Student: The target is the flagellar protein FlgN from Xanthomonas.

Target sequence: MDETQALRAELKDLREMVDILMGRLNGLHQVVQQFALDRENPTEVLMRHLDDAAERSAADMLQSPLSDATRDEHLRVCREIVGFLNNARLQLQKDSGLQPPLERGLPGMK

Starting binder: KKEEKKEIKEEIKSFVKQLQKEMKSLAKILRKIFVKRPSKDDDDDDDLASFLISLFLKNYPFIVKVIKKAKKLFKKI

Predicted structure:
């Protein structure tokens, strides 16, 4: 393998890592942005908006030259956070024995 | 061959610039959330901000690994 081919192989490895990292950062950015937008809204609204945003992003990325790794990691992050919010919401309702007031802002996530 | 190495160097620079830009953008948003929610008033809000910051920090070792790999490859050229 000549020197240029070896450099190209190392660049390919680096590109794959960058693609994964970019997807994670894009997903986290989308999550944090949605938290800021839905700050005064009930957790159910935030979850719905995150699901909707993830679906729109997935549809847009199908027409894009973005790598599969970037798209997959973006969606994985968004869905992981929605799942976390849902579990925290259900656990809070179960522990309190009463429905928490939705107007108190975000549930404690506890 | 010389031109090809130059192209690889520019691609690595582009990767690093792009990552730094995204990290700065995300850090700005996280700071706004953290600063706006003093820990004294409500532990629930602090837990959420803590969770979001911990997600970012979880990725910090991977970010460092990517930048080290980029620096190492750039030095080889």
């Amino acid at each position: 393998m000549d020197e240029t081919q070896a450099l190209r192989a190392e660049l390919k490895d680096l590109r794959e890592m960058v693609d994964i990292l970019m997807g994670r950062l894009n997903g986290l950015h989308q999550v944090v942005q949605q938290f800021a937008l839905d700050r005064e809204n009930p957790t159910e609204v935030l979850m719905r908006h995150l699901d909707d945003a993830a679906e729109r992003s997935a549809a847009d990325m199908l027409q894009s030259p973005l790598s599969d790794a970037t798209r997959d990691e973006h969606l994985r992050v968004c869905r992981e956070i929605v799942g976390f919010l849902n579990n925290a919401r259900l656990q809070l309702q179960k522990d309190s024995g009463l429905q928490p007031p939705l107007e108190r802002g975000l549930p404690g996530m506890k | 061959k010389k031109e090809e190495k130059k192209e690889i160097k520019e691609e690595i620079k582009s990767f690093v610039k792009q990552l730094q830009k995204e990290m700065k953008s995300l850090a700005k948003i996280l700071r706004k959330i953290f600063v706006k929610r003093p820990s004294k008033d409500d532990d629930d809000d602090d837990d959420l901000a803590s969770f979001l910051i911990s997600l970012f920090l979880k990725n910090y070792p991977f970010i460092v690994k990517v930048i080290k790999k980029a620096k190492k490859l750039f030095k080889k050229i």

All structures and binding effects here are computed, not measured.

Is the L30H/N59R candidate going to bind the target worse?

Tutor: Yes, it is predicted to. Binder Leu30 grazes target Val32, and binder Asn59 hydrogen-bonds to target Arg24. The mutant cannot be placed reliably, so its contacts are unknown, but an arginine facing Arg24 may be repelled.

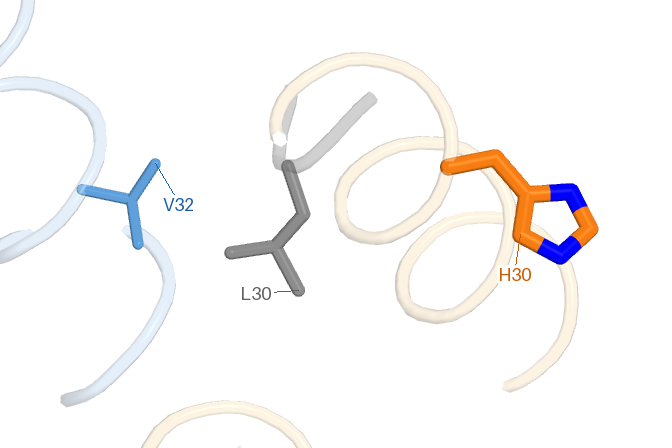
L30H near target Val32, overlaid on the earlier pose, with the old side chain gray, the new one orange and target residues blue. Throughout, dashed lines are the polar contacts of just the one model drawn; the description keeps to bonds found in a majority of the models.

Student: Would L19M/F62Y count as affinity-maturing?

Tutor: No, it erodes predicted affinity. Binder Leu19 touches target Val18, Leu21 and Met22, whereas methionine keeps only Leu21. Binder Tyr62 preserves the phenylalanine's packing and adds a hydrogen bond to target Met17's backbone, so thinner packing at 19 is the likelier cost.

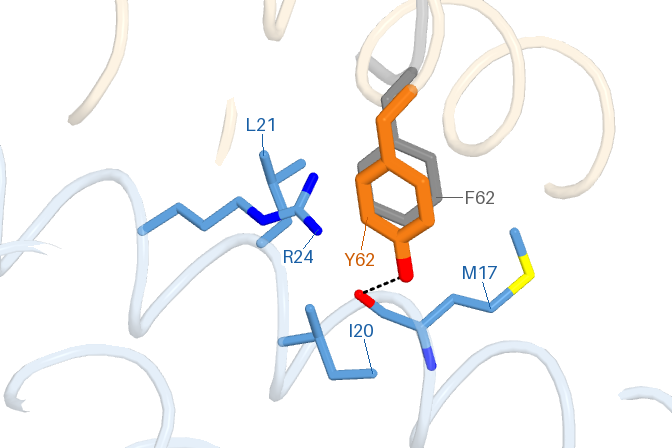
F62Y with target Met17, Ile20, Leu21 and Arg24.

Student: After E4K/K36F/L73I, does binding go down?

Tutor: Yes, in the model. At binder position 4, a salt bridge to target Arg8 becomes a meeting of like charges. Binder Phe36 only brushes target Arg39, and binder Ile73 trades target Leu11 for Leu14. Binder Leu19 also loses packing, so no single cause stands out.

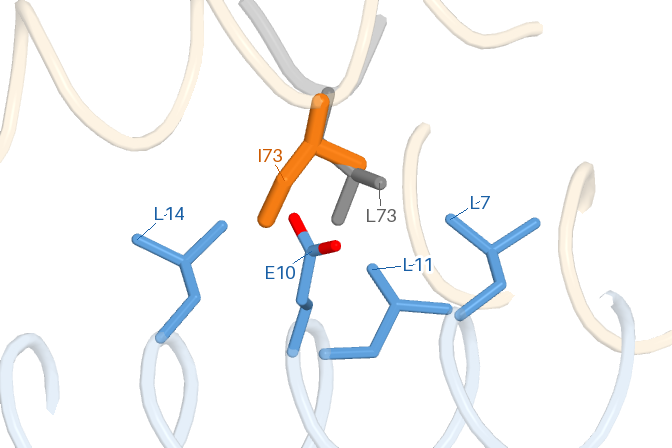
L73I with target Leu7, Glu10, Leu11 and Leu14.

Student: Would D47L/F62R bind better or worse than the starting design?

Tutor: Far better, by prediction, and it becomes the working design. Binder Asp47 has no stable contact, while leucine just reaches target Phe84 and Ala88, a greasy patch that should suit it. Binder Arg62 gives up the ring's packing on target Met17, Ile20 and Leu21 and sits near positive Arg24. These contacts hardly explain so large a gain.

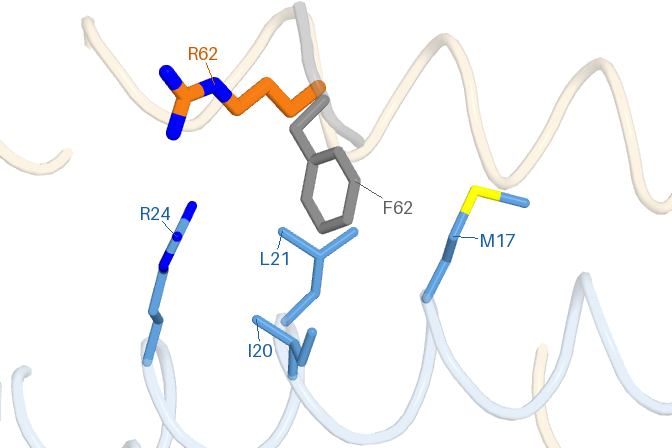
F62R with target Met17, Ile20, Leu21 and Arg24.

Student: Should D43K/D44E/K69E bind worse than the working design?

Tutor: No, it should bind better, and it is carried forward. Binder Glu44 keeps the aspartate's hydrogen bond to target Thr43 and, being longer, reaches Leu92 and forms a salt bridge with Arg89. Binder Lys43 also meets Leu92, while position 69 stays marginal. The extra reach plausibly helps.

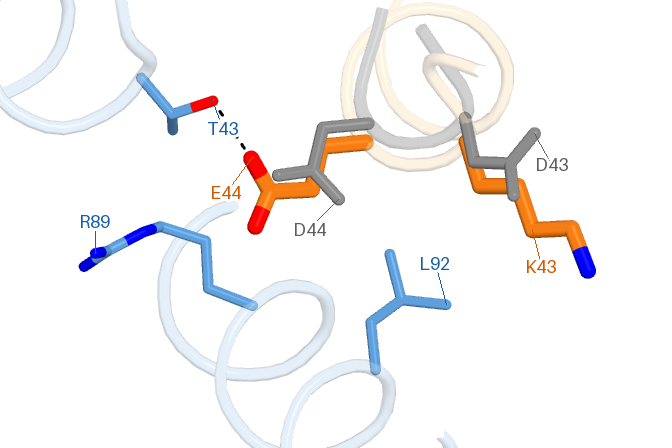
D44E and D43K with target Thr43, Arg89 and Leu92.

Student: Which direction does affinity move with E7M/I33L?

Tutor: Computed affinity stays about level, so the working design stands. Binder position 7 loses its salt bridge to target Arg8, and binder Leu33 keeps target Phe35 but loses Val32. Both lost contacts seem dispensable.

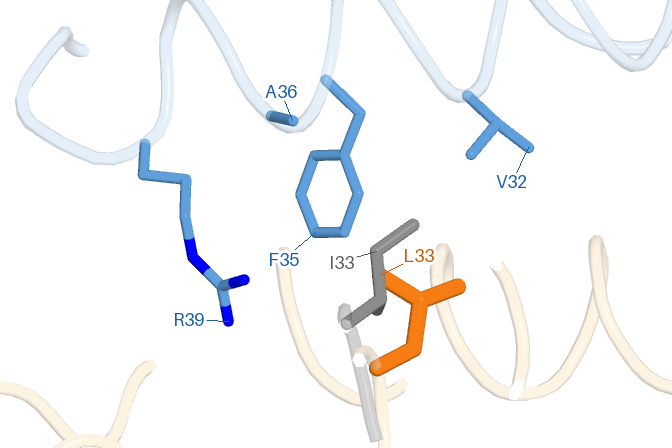
I33L with target Val32, Phe35, Ala36 and Arg39.

Student: Is L26V/I29N/L73Y going to bind worse?

Tutor: Yes, far worse in the prediction, with no dependable binding arrangement. Binder Leu26 and Ile29 cover target His29 and Val32, and binder Leu73 rests on target Glu10 and Leu11. Polar asparagine may suit Val32 poorly, or tyrosine may be too bulky.

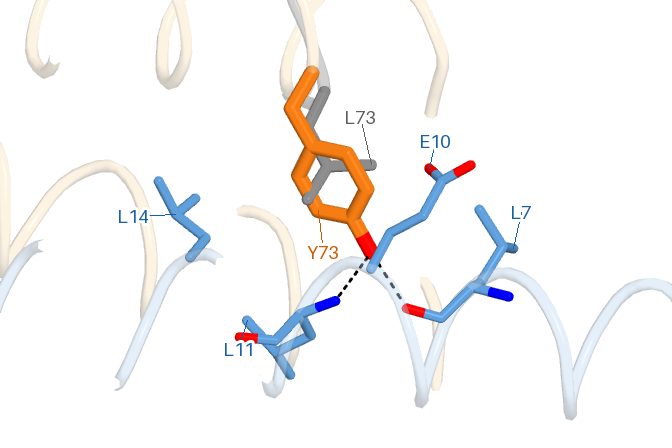
L73Y with target Leu7, Glu10, Leu11 and Leu14.

Student: Would L26T/D45H mature the affinity?

Tutor: Yes, predicted affinity rises, making this the working design. Like the aspartate, binder His45 touches target Phe35, but it also packs against Arg39 and hydrogen-bonds to the backbone at Arg39 and Asn41. Binder Thr26 retains target Leu28 and His29, releasing Val32, and binder Ser39 gains a hydrogen bond to target Glu40. Engaging that target loop may be the benefit.

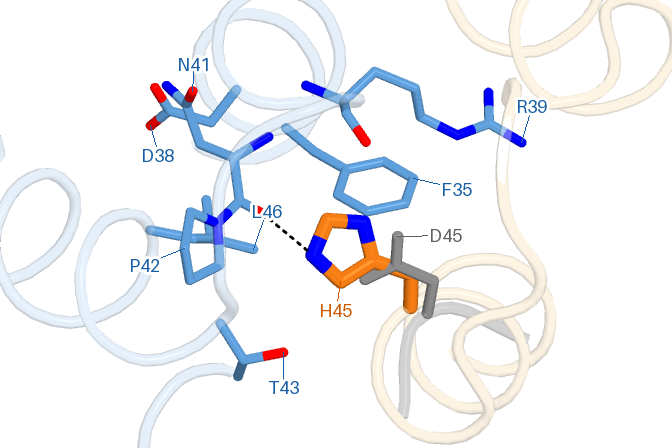
D45H with target Phe35, Arg39, Asn41 and their neighbors.

Student: Does binding drop after R37Q/F51K?

Tutor: No, the model has it about level, and neither mutation is kept. Binder Gln37 adds only a slight touch on target Arg39. Binder Lys51 still lies along target Ile81 and Phe84, as the phenylalanine does, and forms a salt bridge with Glu80. That may offset losses elsewhere, including binder Glu44's bridge.

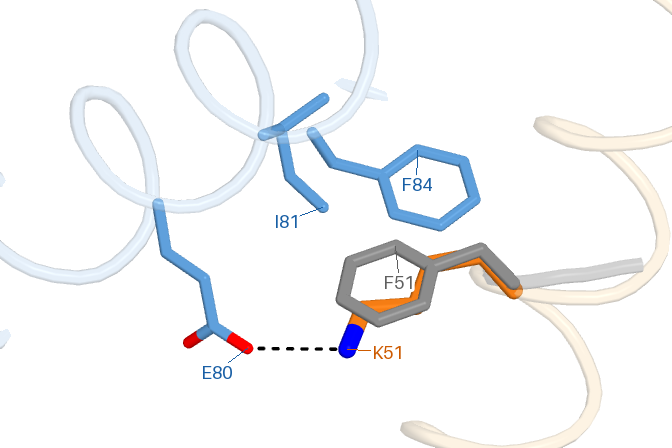
F51K with target Glu80, Ile81 and Phe84.

Student: Would E4D/L52E bind better or worse than the working design?

Tutor: Far worse, as modelled, and no trustworthy complex emerges. Binder Leu52 nestles among target Leu28, Val31, Val32, Phe35 and Ile81. Burying a charge there is probably costlier than shortening the acid that pairs with target Arg8.

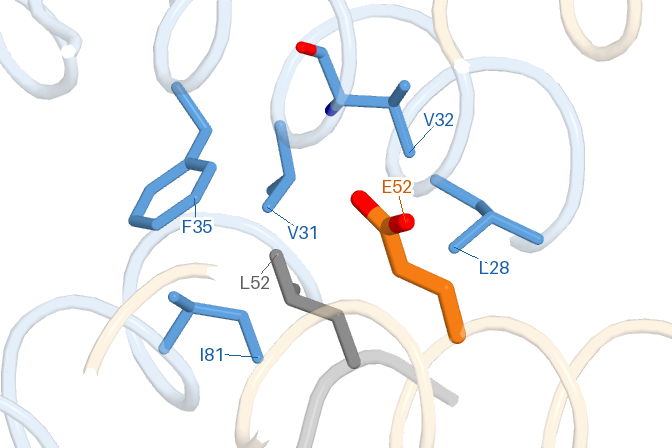
L52E with target Leu28, Val31, Val32, Phe35 and Ile81.

Student: Should E22K/F56H bind worse?

Tutor: No, about the same is expected, so the working design stays. Binder Lys22 keeps the glutamate's packing on target Leu25 and His29, moving its hydrogen bond from His29 to Asn26. Binder His56 has less contact with target Leu28 than phenylalanine, but binder Leu55 now touches that residue, perhaps compensating.

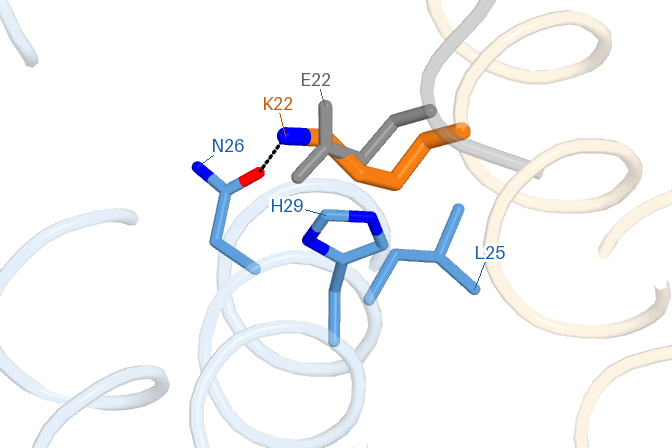
E22K with target Leu25, Asn26 and His29.

Student: Which way does affinity move with F15M/L47Y?

Tutor: Downward, the prediction says. Binder Phe15 spans target Leu11, Leu14, Arg15 and Val18, and methionine misses Leu11. Binder Tyr47 extends from target Phe84 to Ala88 and Leu92, yet the pair still loses. The broad ring at 15 may matter, or tyrosine may fit awkwardly.

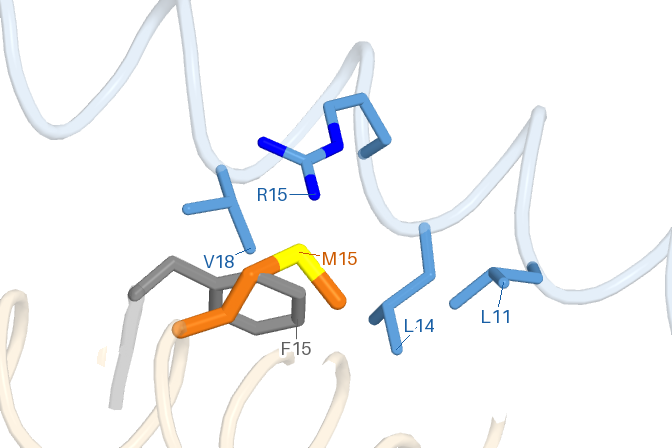
F15M with target Leu11, Leu14, Arg15 and Val18.

Student: Is E22K/L55I going to bind worse?

Tutor: No, about equally in the model, and it is not adopted. Binder Lys22 again packs on target Leu25 and His29, now without a hydrogen bond, suggesting that either charge serves here. Binder Ile55 keeps target Ile81 and adds Leu28, while binder Glu44's salt bridge lapses.

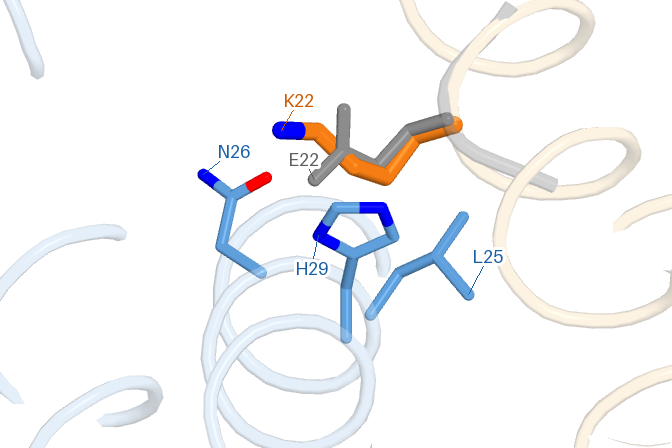
E22K with target Leu25, Asn26 and His29.

Student: Would E44K/L52F/K76R be affinity-maturing?

Tutor: No, modelled affinity falls. Binder Lys44 abandons target Thr43, Arg89 and Leu92 for a backbone hydrogen bond at Asn41, plausibly repelled by Arg89. Binder Phe52 keeps leucine's partners, though crowding is possible, and binder Arg76 preserves the salt bridge to target Glu10.

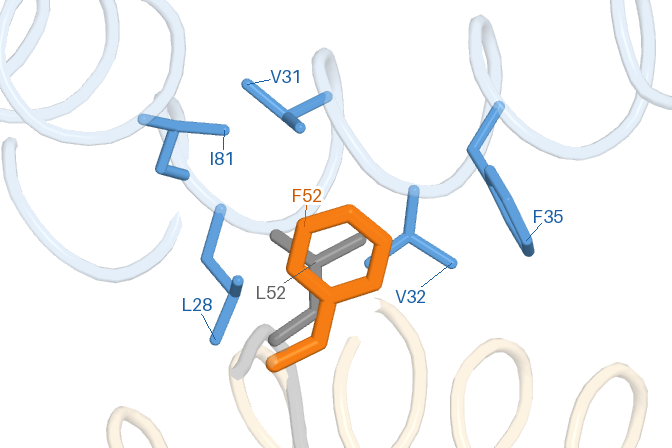
L52F with target Leu28, Val31, Val32, Phe35 and Ile81.

Student: After I29V/R62A, does binding go down?

Tutor: No, it is computed to stay about level, leaving the working design unchanged. Binder Val29 keeps target Val32 and adds Gln33. Binder Ala62 still touches target Leu21 and removes the like charge near Arg24. Arginine therefore seems unnecessary at 62, hinting that the earlier gain comes from Leu47 or from removing the ring.

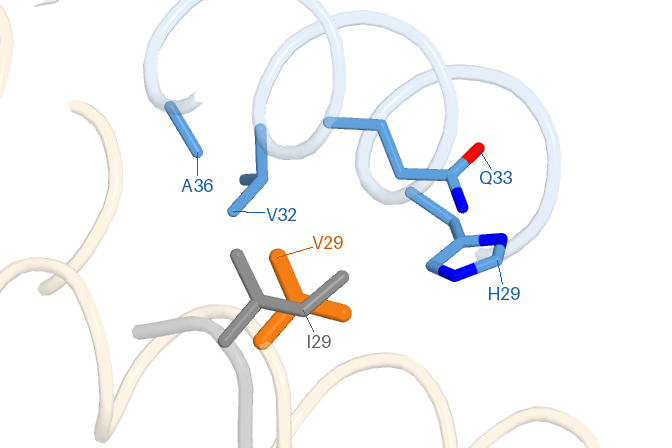
I29V with target His29, Val32, Gln33 and Ala36.

Student: Would E22A/E44V/H45D bind better or worse?

Tutor: Worse, by prediction. Binder Val44 retains only target Leu92, losing Thr43 and Arg89, and binder Asp45 keeps target Phe35 but loses the loop hydrogen bonds. Binder Ala22 no longer reaches target His29. This fits a role for Glu44 and His45 without separating them.

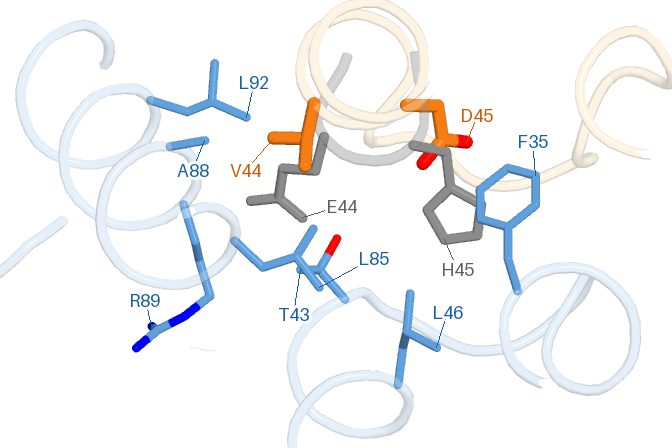
E44V and H45D with target Phe35, Thr43, Arg89, Leu92 and their neighbors.

Student: Should E4Q/E69D bind worse?

Tutor: No, it should bind about the same, and it is set aside. Binder Gln4 stays on target Thr4 but loses the salt bridge to Arg8, which thus looks optional. Binder position 69 only skims target Leu14 with either acid.

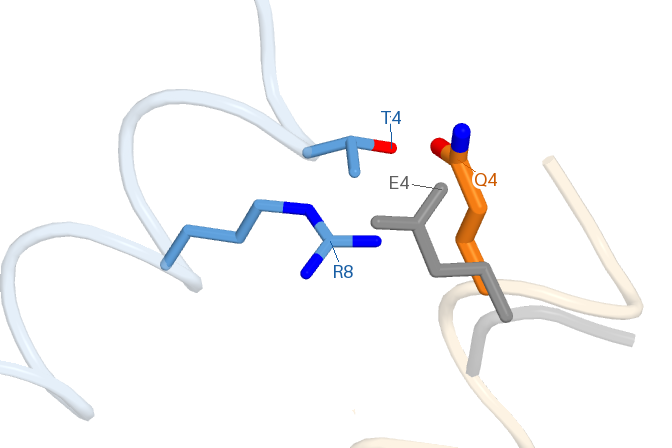
E4Q with target Thr4 and Arg8.

Student: Which design comes out best overall?

Tutor: The one carrying L26T/D43K/D44E/D45H/D47L/F62R/K69E. It is predicted to bind far better than the start, with a confidently modelled interface.

Final binder: KKEEKKEIKEEIKSFVKQLQKEMKSTAKILRKIFVKRPSKDDKEHDLLASFLISLFLKNYPRIVKVIKEAKKLFKKI

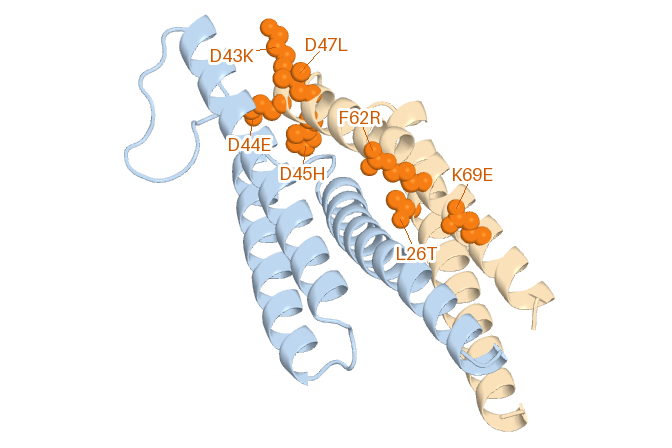
The final complex, with the target pale blue, the binder pale orange and the mutated side chains as orange spheres.

Student: What does this target want from a binder?

Tutor: The predictions favor hydrophobic side chains along its helices: binder Phe15 and Leu19 around target Val18, Leu73 against target Leu11, and especially Leu52 in the pocket around target Val31 and Phe35. They also favor leucine at binder 47 beside target Phe84, glutamate at 44 reaching target Thr43 and Arg89, and histidine at 45 bonding to the target's loop. Binder positions 22, 51 and 62 look tolerant, and individual salt bridges often prove expendable.

They disfavor a charge at binder 52, lysine or valine at 44, and thinner packing at 15 and 19, and possibly new positive charges at 4 and 59, which face target arginines. Every candidate combines mutations, so each single-position preference remains an inference.